Substitutions in a minibinder against an HTH hxlR-type domain-containing protein

The target is an HTH hxlR-type domain-containing protein: MVNFTVKGNNYNCYIAFTLELISGKWKTLILWYLIDGKKRFGELQKLMPLCSQRMLTRQLRELERDGIIVRKIYKQIPPKVEYSLSQQGETLTPMLKFACDWGTKRADRMNGKIDNKKPTTPQIFLES

The starting minibinder, our first working design: GEEVRDTFGFLDRRAMDVDYADPALKARVFRLLLLADRLNQGGRDDEAARVLRVAERGIREAEEDQRRRA

A model of the two together, with the target as the first chain:
């Protein structure tokens, strides 16, 4: 067991710190969908229709603040805003892939089936 | 559609980043953004776009006030 502090918060475990940065109902899905490239706000919201637009704004702002994603504004009319994984955010890809693989095997054992109607796997995993 | 969602995301982020001196203006801006979100969710994109334009004017007012105080 370790004790350490980040920005005034105390932690007993490095995985708890990681989970605070990237876990939650929507943050992990955002990162999952960004693995295969940049996306606009509307594209992300369409992939996560149960995530309200206000919630998505908050989640993206927090991920950007924590350095996990990059927000890029292109000066044009109307402004184009794109989100992508930062260099540090890209290092989470093996963990996200492992979570997906683990979940697939778990679901197979519980129900004997993979639901092919779910949103698509990011392109990078299909090309392995 | 997707264009209304992109406009919402852009304006909602701007509204979150403003330091408001007037709590009534803050409340009005976020009520308009909530209304635009609900209209967009209901497929009423033209109405959502009109509400977003009103919200943007309020955001600009708040941003200008913040600049004057800085």
């Amino acid at each position: 067991m370790v004790n350490f502090t980040v920005k005034g918060n105390n932690y007993n475990c490095y995985i708890a710190f990681t989970l605070e940065l990237i876990s939650g109902k929507w943050k992990t899905l955002i990162l999952w969908y960004l693995i295969d490239g940049k996306k606009r706000f509307g594209e992300l919201q369409k992939l996560m229709p149960l995530c309200s637009q206000r919630m998505l704004t908050r989640q993206l702002r927090e991920l950007e603040r924590d350095g996990i994603i990059v927000r890029k504004i292109y000066k044009q009319i109307p402004p184009k805003v794109e989100y992508s994984l930062s260099q540090q955010g890209e290092t989470l890809t093996p963990m996200l892939k492992f979570a997906c693989d683990w979940g697939t095997k778990r679901a197979d054992r519980m129900n004997g089936k993979i639901d092919n109607k779910k949103p698509t796997t990011p392109q990078i995993f299909l090309e392995s | 559609g997707e264009e209304v969602r992109d406009t919402f995301g852009f304006l909602d982020r701007r509204a979150m980043d403003v330091d408001y001196a007037d709590p009534a203006l803050k409340a009005r801006v976020f009520r308009l953004l909530l209304l635009a979100d609900r209209l967009n969710q209901g497929g009423r994109d033209d109405e959502a776009a009109r509400v977003l334009r009103v919200a943007e004017r309020g955001i600009r007012e708040a941003e200008e006030d913040q600049r004057r105080r800085a």

All the structures and binding effects here are inferred by computation, not measured.

1. We begin with L33E, in the binder's second helix, where Leu33 only grazes the target's Arg54. Once L33E is in the sequence, predicted affinity is far lower. No reliable bound structure emerges, so contacts cannot tell us why, and we keep the leucine.

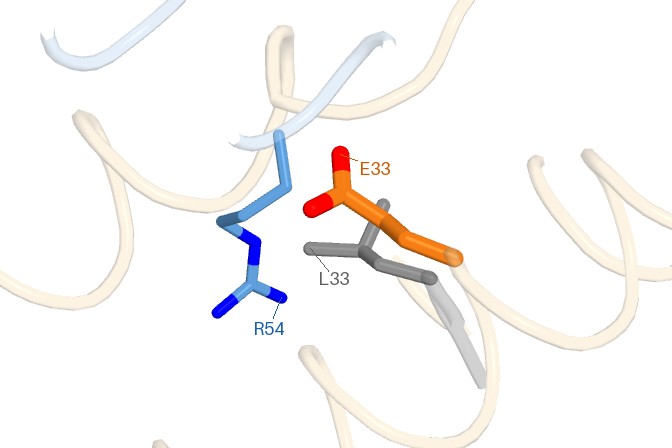
L33E overlaid on the earlier design's pose, with the old side chain gray, the new one orange and target Arg54 blue. These views use one predicted model apiece and draw its polar contacts as dashes; a bond that most other predictions lack is treated as absent in the text.

2. F8S+F30E replaces Phe8 in the first helix, which lies against target Phe41 and Gln53, and Phe30 in the second, which rests on target Arg54. This form is predicted to perform worse than the working design. Its placement is uncertain, and this variant alone cannot separate the two substitutions.

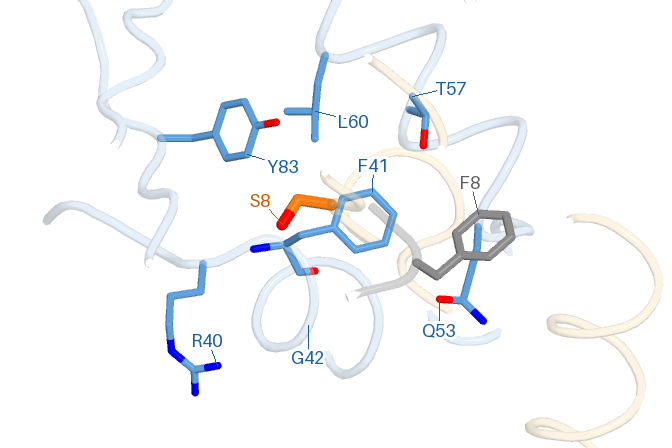
F8S overlaid on the earlier pose, with target residues including Phe41, Gln53 and Thr57.

3. Now take D6Q+D37S. Asp6, in the first helix, forms a salt bridge with target Arg40 and a hydrogen bond to the backbone of target Gly42; Asp37, in the second, hydrogen-bonds to target Gln53. For this variant, the modelled interface binds far worse. The binder finds no dependable position, and either lost carboxylate could be responsible.

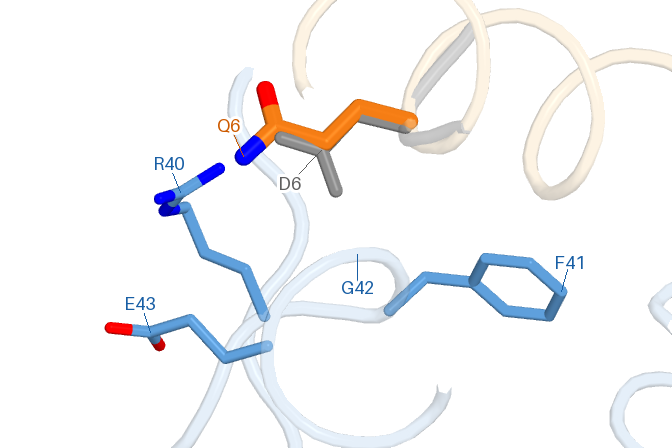
D6Q overlaid on the earlier pose, with target Arg40, Phe41, Gly42 and Glu43.

4. M16Q changes a first-helix methionine nestled against target Thr57, Arg58 and Arg61. Relative to the working design, it makes a much poorer predicted binder. There is no trustworthy complex to inspect, but a polar amide may suit the arginines' hydrocarbon stems less well than methionine does.

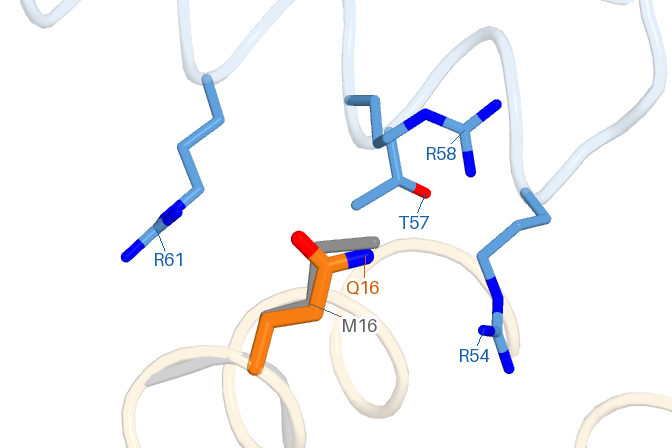
M16Q overlaid on the earlier pose, with target Arg54, Thr57, Arg58 and Arg61.

5. D37N alters the aspartate that touches and hydrogen-bonds to target Gln53. What it produces is weaker predicted binding. The new contacts are uncertain, but asparagine is nearly the same size, which suggests that the negative charge matters.

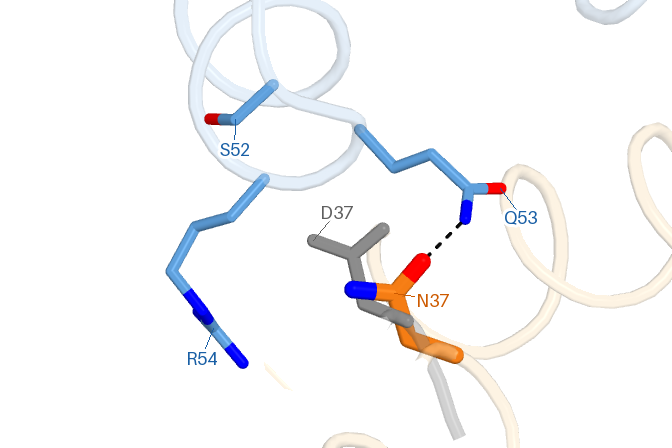
D37N with target Ser52, Gln53 and Arg54.

6. E2Y, early in the first helix, replaces a glutamate that pairs with target Arg40 and leans on target Gly42. With tyrosine in place, affinity is expected to be far lower. No convincing arrangement results, plausibly because the salt bridge is gone.

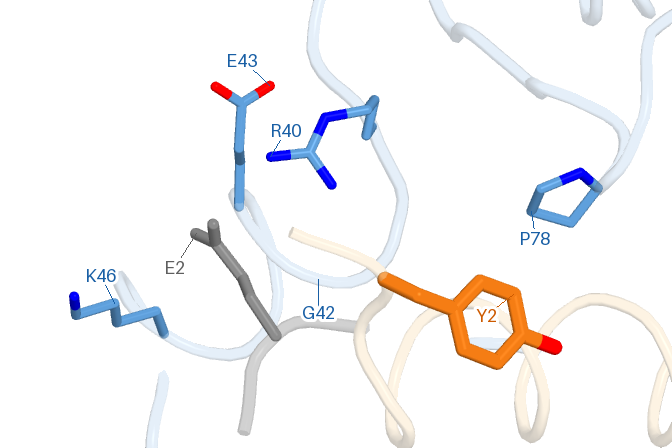
E2Y overlaid on the earlier pose, with target residues including Arg40, Gly42 and Lys46.

7. Next is F30E alone, removing the ring that rests on target Arg54. This form is computed to perform far better than the working design, and takes its place. Glu30 makes a salt bridge with that arginine, probably a better match for its charge, and the binder's Phe8 now reaches it too. In hindsight, F8S is the likely liability in variant 2.

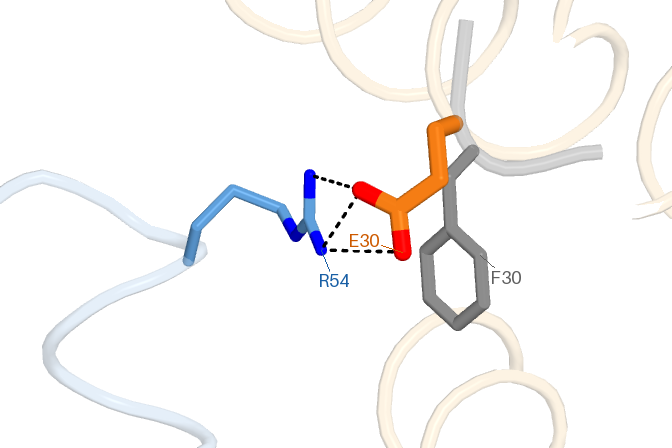
F30E with target Arg54.

8. N40L+G42Q changes two second-helix residues: Asn40 hydrogen-bonds to target Gln53, while Gly42 has no lasting target contact. The modelled interface binds better, and both substitutions carry forward. Leu40 sits against target Gln53, and Gln42 still has no steady partner. The binder's Asp37 trades its hydrogen bond to the target's Gln53 side chain for bonds to the backbone of Gln53 and Arg54, while binder Arg5 leaves target Gly42. Leucine may encourage this rearrangement, though neither substitution is tested alone.

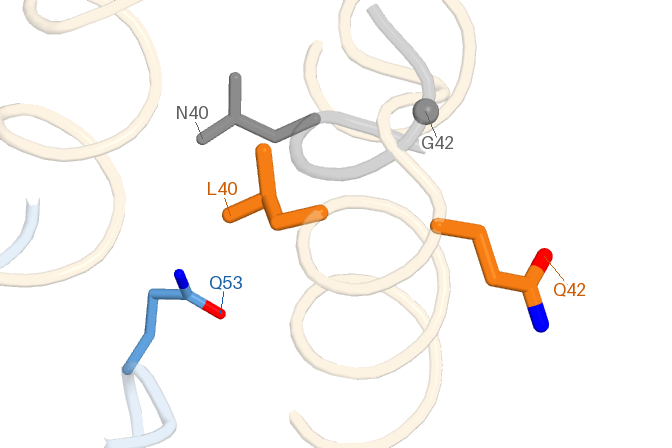
N40L+G42Q with target Gln53.

9. D6R+L34G reverses the charge facing target Arg40 and removes a second-helix leucine lying against target Arg54. Relative to the working design, the pair makes a far poorer predicted binder. No reliable complex forms; charge repulsion, a helix loosened by glycine, or both could be the cause.

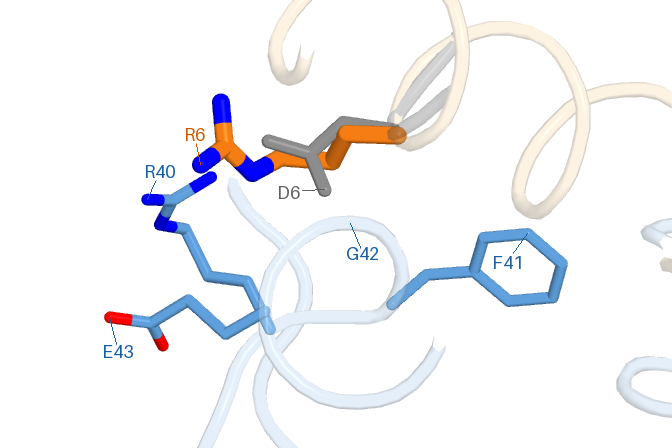
D6R overlaid on the earlier pose, with target Arg40, Phe41, Gly42 and Glu43.

10. R13K concerns a first-helix arginine that forms a salt bridge with target Glu64 and lies against target Arg61 and Arg71, despite their like charge. The result is weaker predicted binding. Lys13 keeps only target Arg71 as a partner, suggesting that arginine's reach and flat guanidinium group offer more than charge alone.

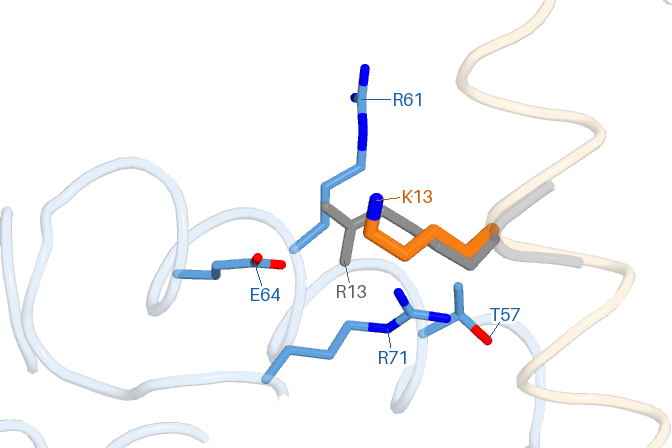
R13K with target Thr57, Arg61, Glu64 and Arg71.

11. F10I replaces the first-helix ring that covers target Pro79 and Val81. Once it is in the sequence, computed affinity is much lower. Ile10 touches the proline but misses the valine, and other contacts shift, with binder Arg5 losing its hydrogen bond to target Gln45. The shorter, branched side chain probably cannot span this hydrophobic patch.

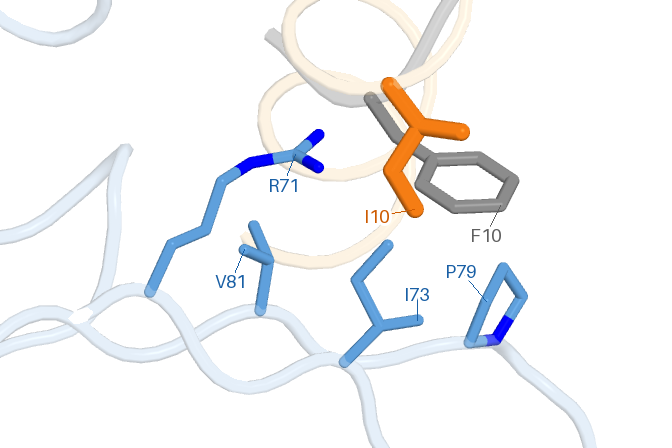
F10I with target Arg71, Ile73, Pro79 and Val81.

12. L34E puts an acid where leucine lies against target Arg54. This form is predicted to outperform the working design, and replaces it. Glu34 only brushes the arginine, binder Leu33 settles against it, and binder Met16 loses touch with target Thr57. These contacts do not clearly explain the gain; longer-range attraction to a basic surface may contribute.

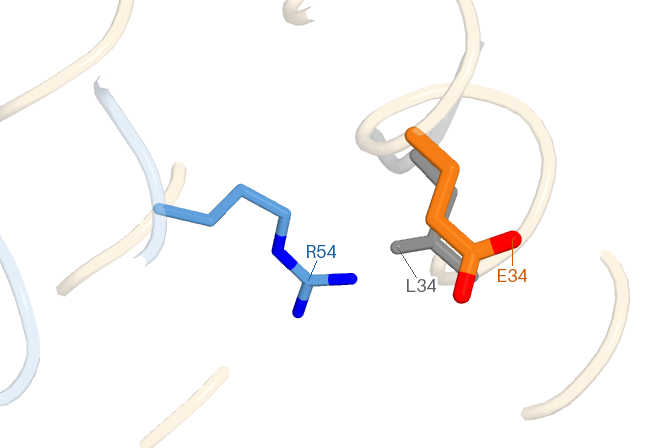
L34E with target Arg54.

13. L40W enlarges the side chain resting on target Gln53. For this variant, the interface is expected to bind far worse. Trp40 hardly meets that glutamine, and binder Gln41 loses target Ser52, although the first helix gains some packing. The indole may be too bulky to sit as leucine does.

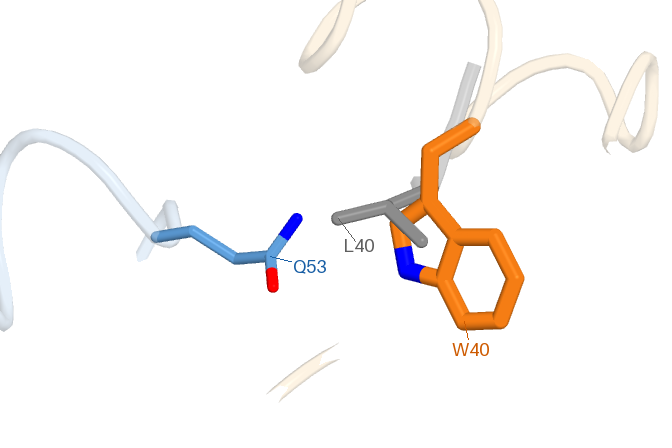
L40W with target Gln53.

14. L33P replaces the leucine now settled against target Arg54. Relative to the working design, it makes a roughly equivalent predicted binder, and Leu33 stays. Pro33 only skims the arginine, but binder Glu34 moves against it and binder Met16 regains target Thr57. Those shifts may compensate, even though proline usually strains a helix.

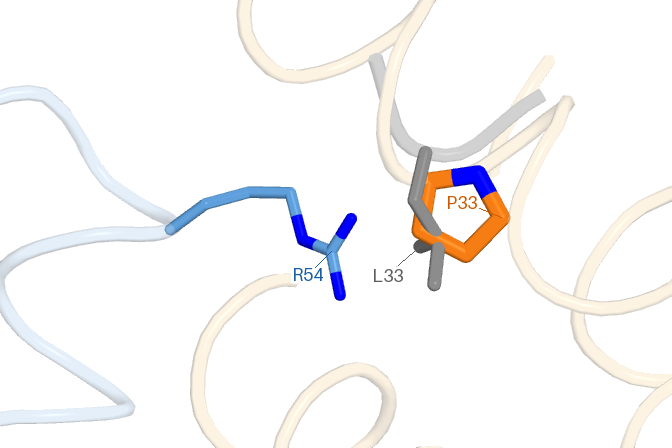
L33P with target Arg54.

15. D6A removes the carboxylate that engages target Arg40 and the backbone of target Gly42. What it produces is far weaker predicted binding. No dependable pose remains, presumably because alanine can make neither polar interaction. This single substitution suggests that losing Asp6 also hurts variants 3 and 9.

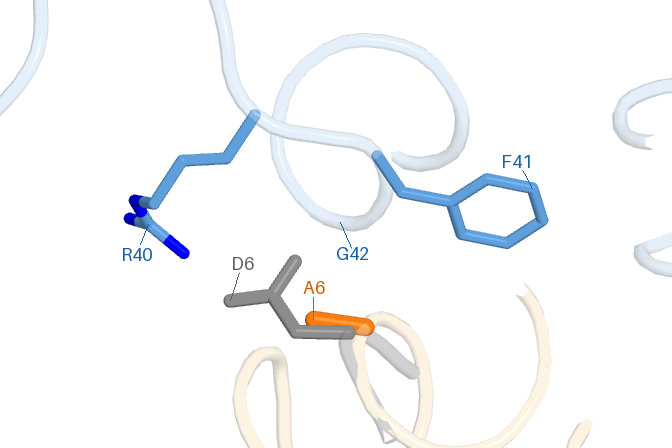
D6A overlaid on the earlier pose, with target Arg40, Phe41 and Gly42.

16. R13G takes away the side chain that meets target Arg61, Glu64 and Arg71. With glycine there, predicted affinity is lower. The Gly13 backbone hydrogen-bonds to target Arg61, and binder Gln41 to target Gln53, but these apparently cannot replace the lost salt bridge and packing.

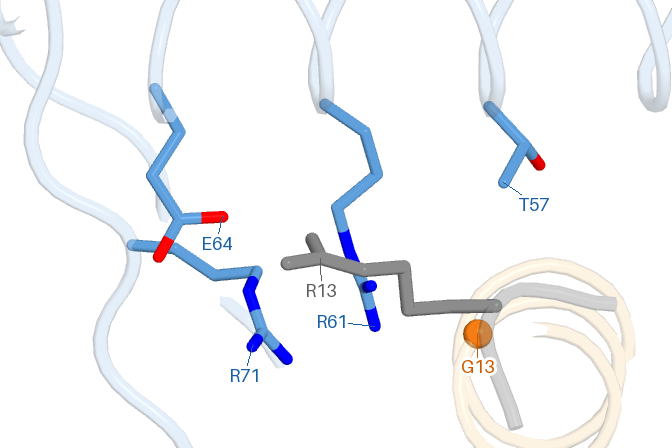
R13G with target Thr57, Arg61, Glu64 and Arg71.

17. R13S+L40S changes that same arginine along with the leucine on target Gln53. This form is computed to perform far worse than the working design. Ser13 hydrogen-bonds to target Arg61 and Arg71, while binder Ser40 and Asp37 both bond to target Gln53. The new bonds seem a poor exchange for packing and a salt bridge, though we cannot apportion the loss.

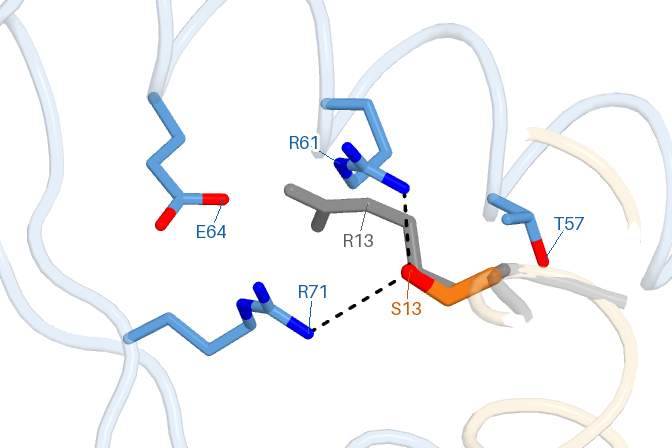
R13S with target Thr57, Arg61, Glu64 and Arg71.

18. G9F+D37Q replaces first-helix Gly9, in faint contact with target Phe41 and Thr57, and Asp37, which holds the backbone of target Gln53 and Arg54. The modelled interface binds far worse. The binder's placement is uncertain: the ring may crowd a tight space, glutamine may break the backbone bonds, or both.

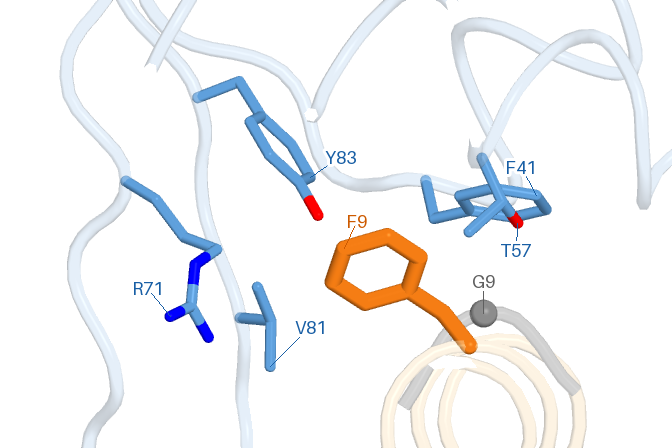
G9F with target Phe41, Thr57, Arg71, Val81 and Tyr83.

The best design overall is variant 12, which carries F30E+L34E+N40L+G42Q. It is predicted to bind far better than the start, through a confidently modelled interface.

Its sequence is: GEEVRDTFGFLDRRAMDVDYADPALKARVERLLELADRLLQQGRDDEAARVLRVAERGIREAEEDQRRRA

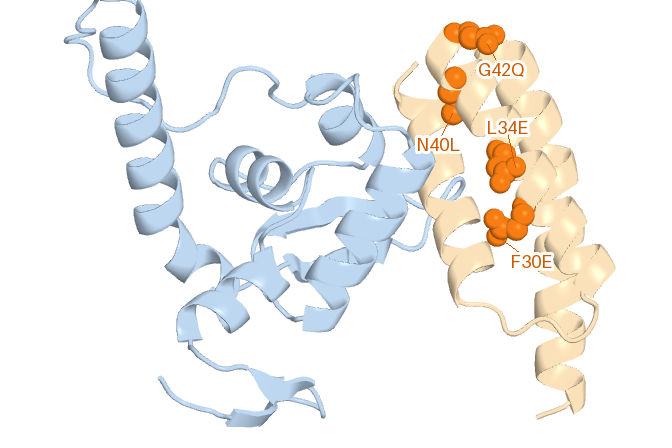
The whole final complex, with the target pale blue, the binder pale orange and the side chains that differ from the start as orange spheres.

So what does this target want? The predictions favor acidic side chains facing its arginines, supported by well-fitted hydrophobic ones. On the binder's first helix, that means Glu2 and Asp6 for target Arg40, aromatic Phe10 for target Pro79 and Val81, and probably aromatic Phe8 for target Phe41. They also favor Arg13 reaching target Glu64 and nonpolar Met16 along target Arg58 and Arg61. Binder Arg5, Asp12 and Asp17 add polar contacts, but their importance is untested.

On the second helix, the predictions favor Glu30, Glu34 and Asp37 around target Arg54, and probably a medium-sized hydrophobic residue at position 40 against target Gln53. Acid is not welcome everywhere: binder position 33 fares badly with glutamate in the starting design, though it tolerates proline in a later one. The predictions also argue against removing the charges at binder positions 2, 6 and 37, shrinking 10 or 13, making 16 polar, or placing a bulky ring at 40 and possibly 9.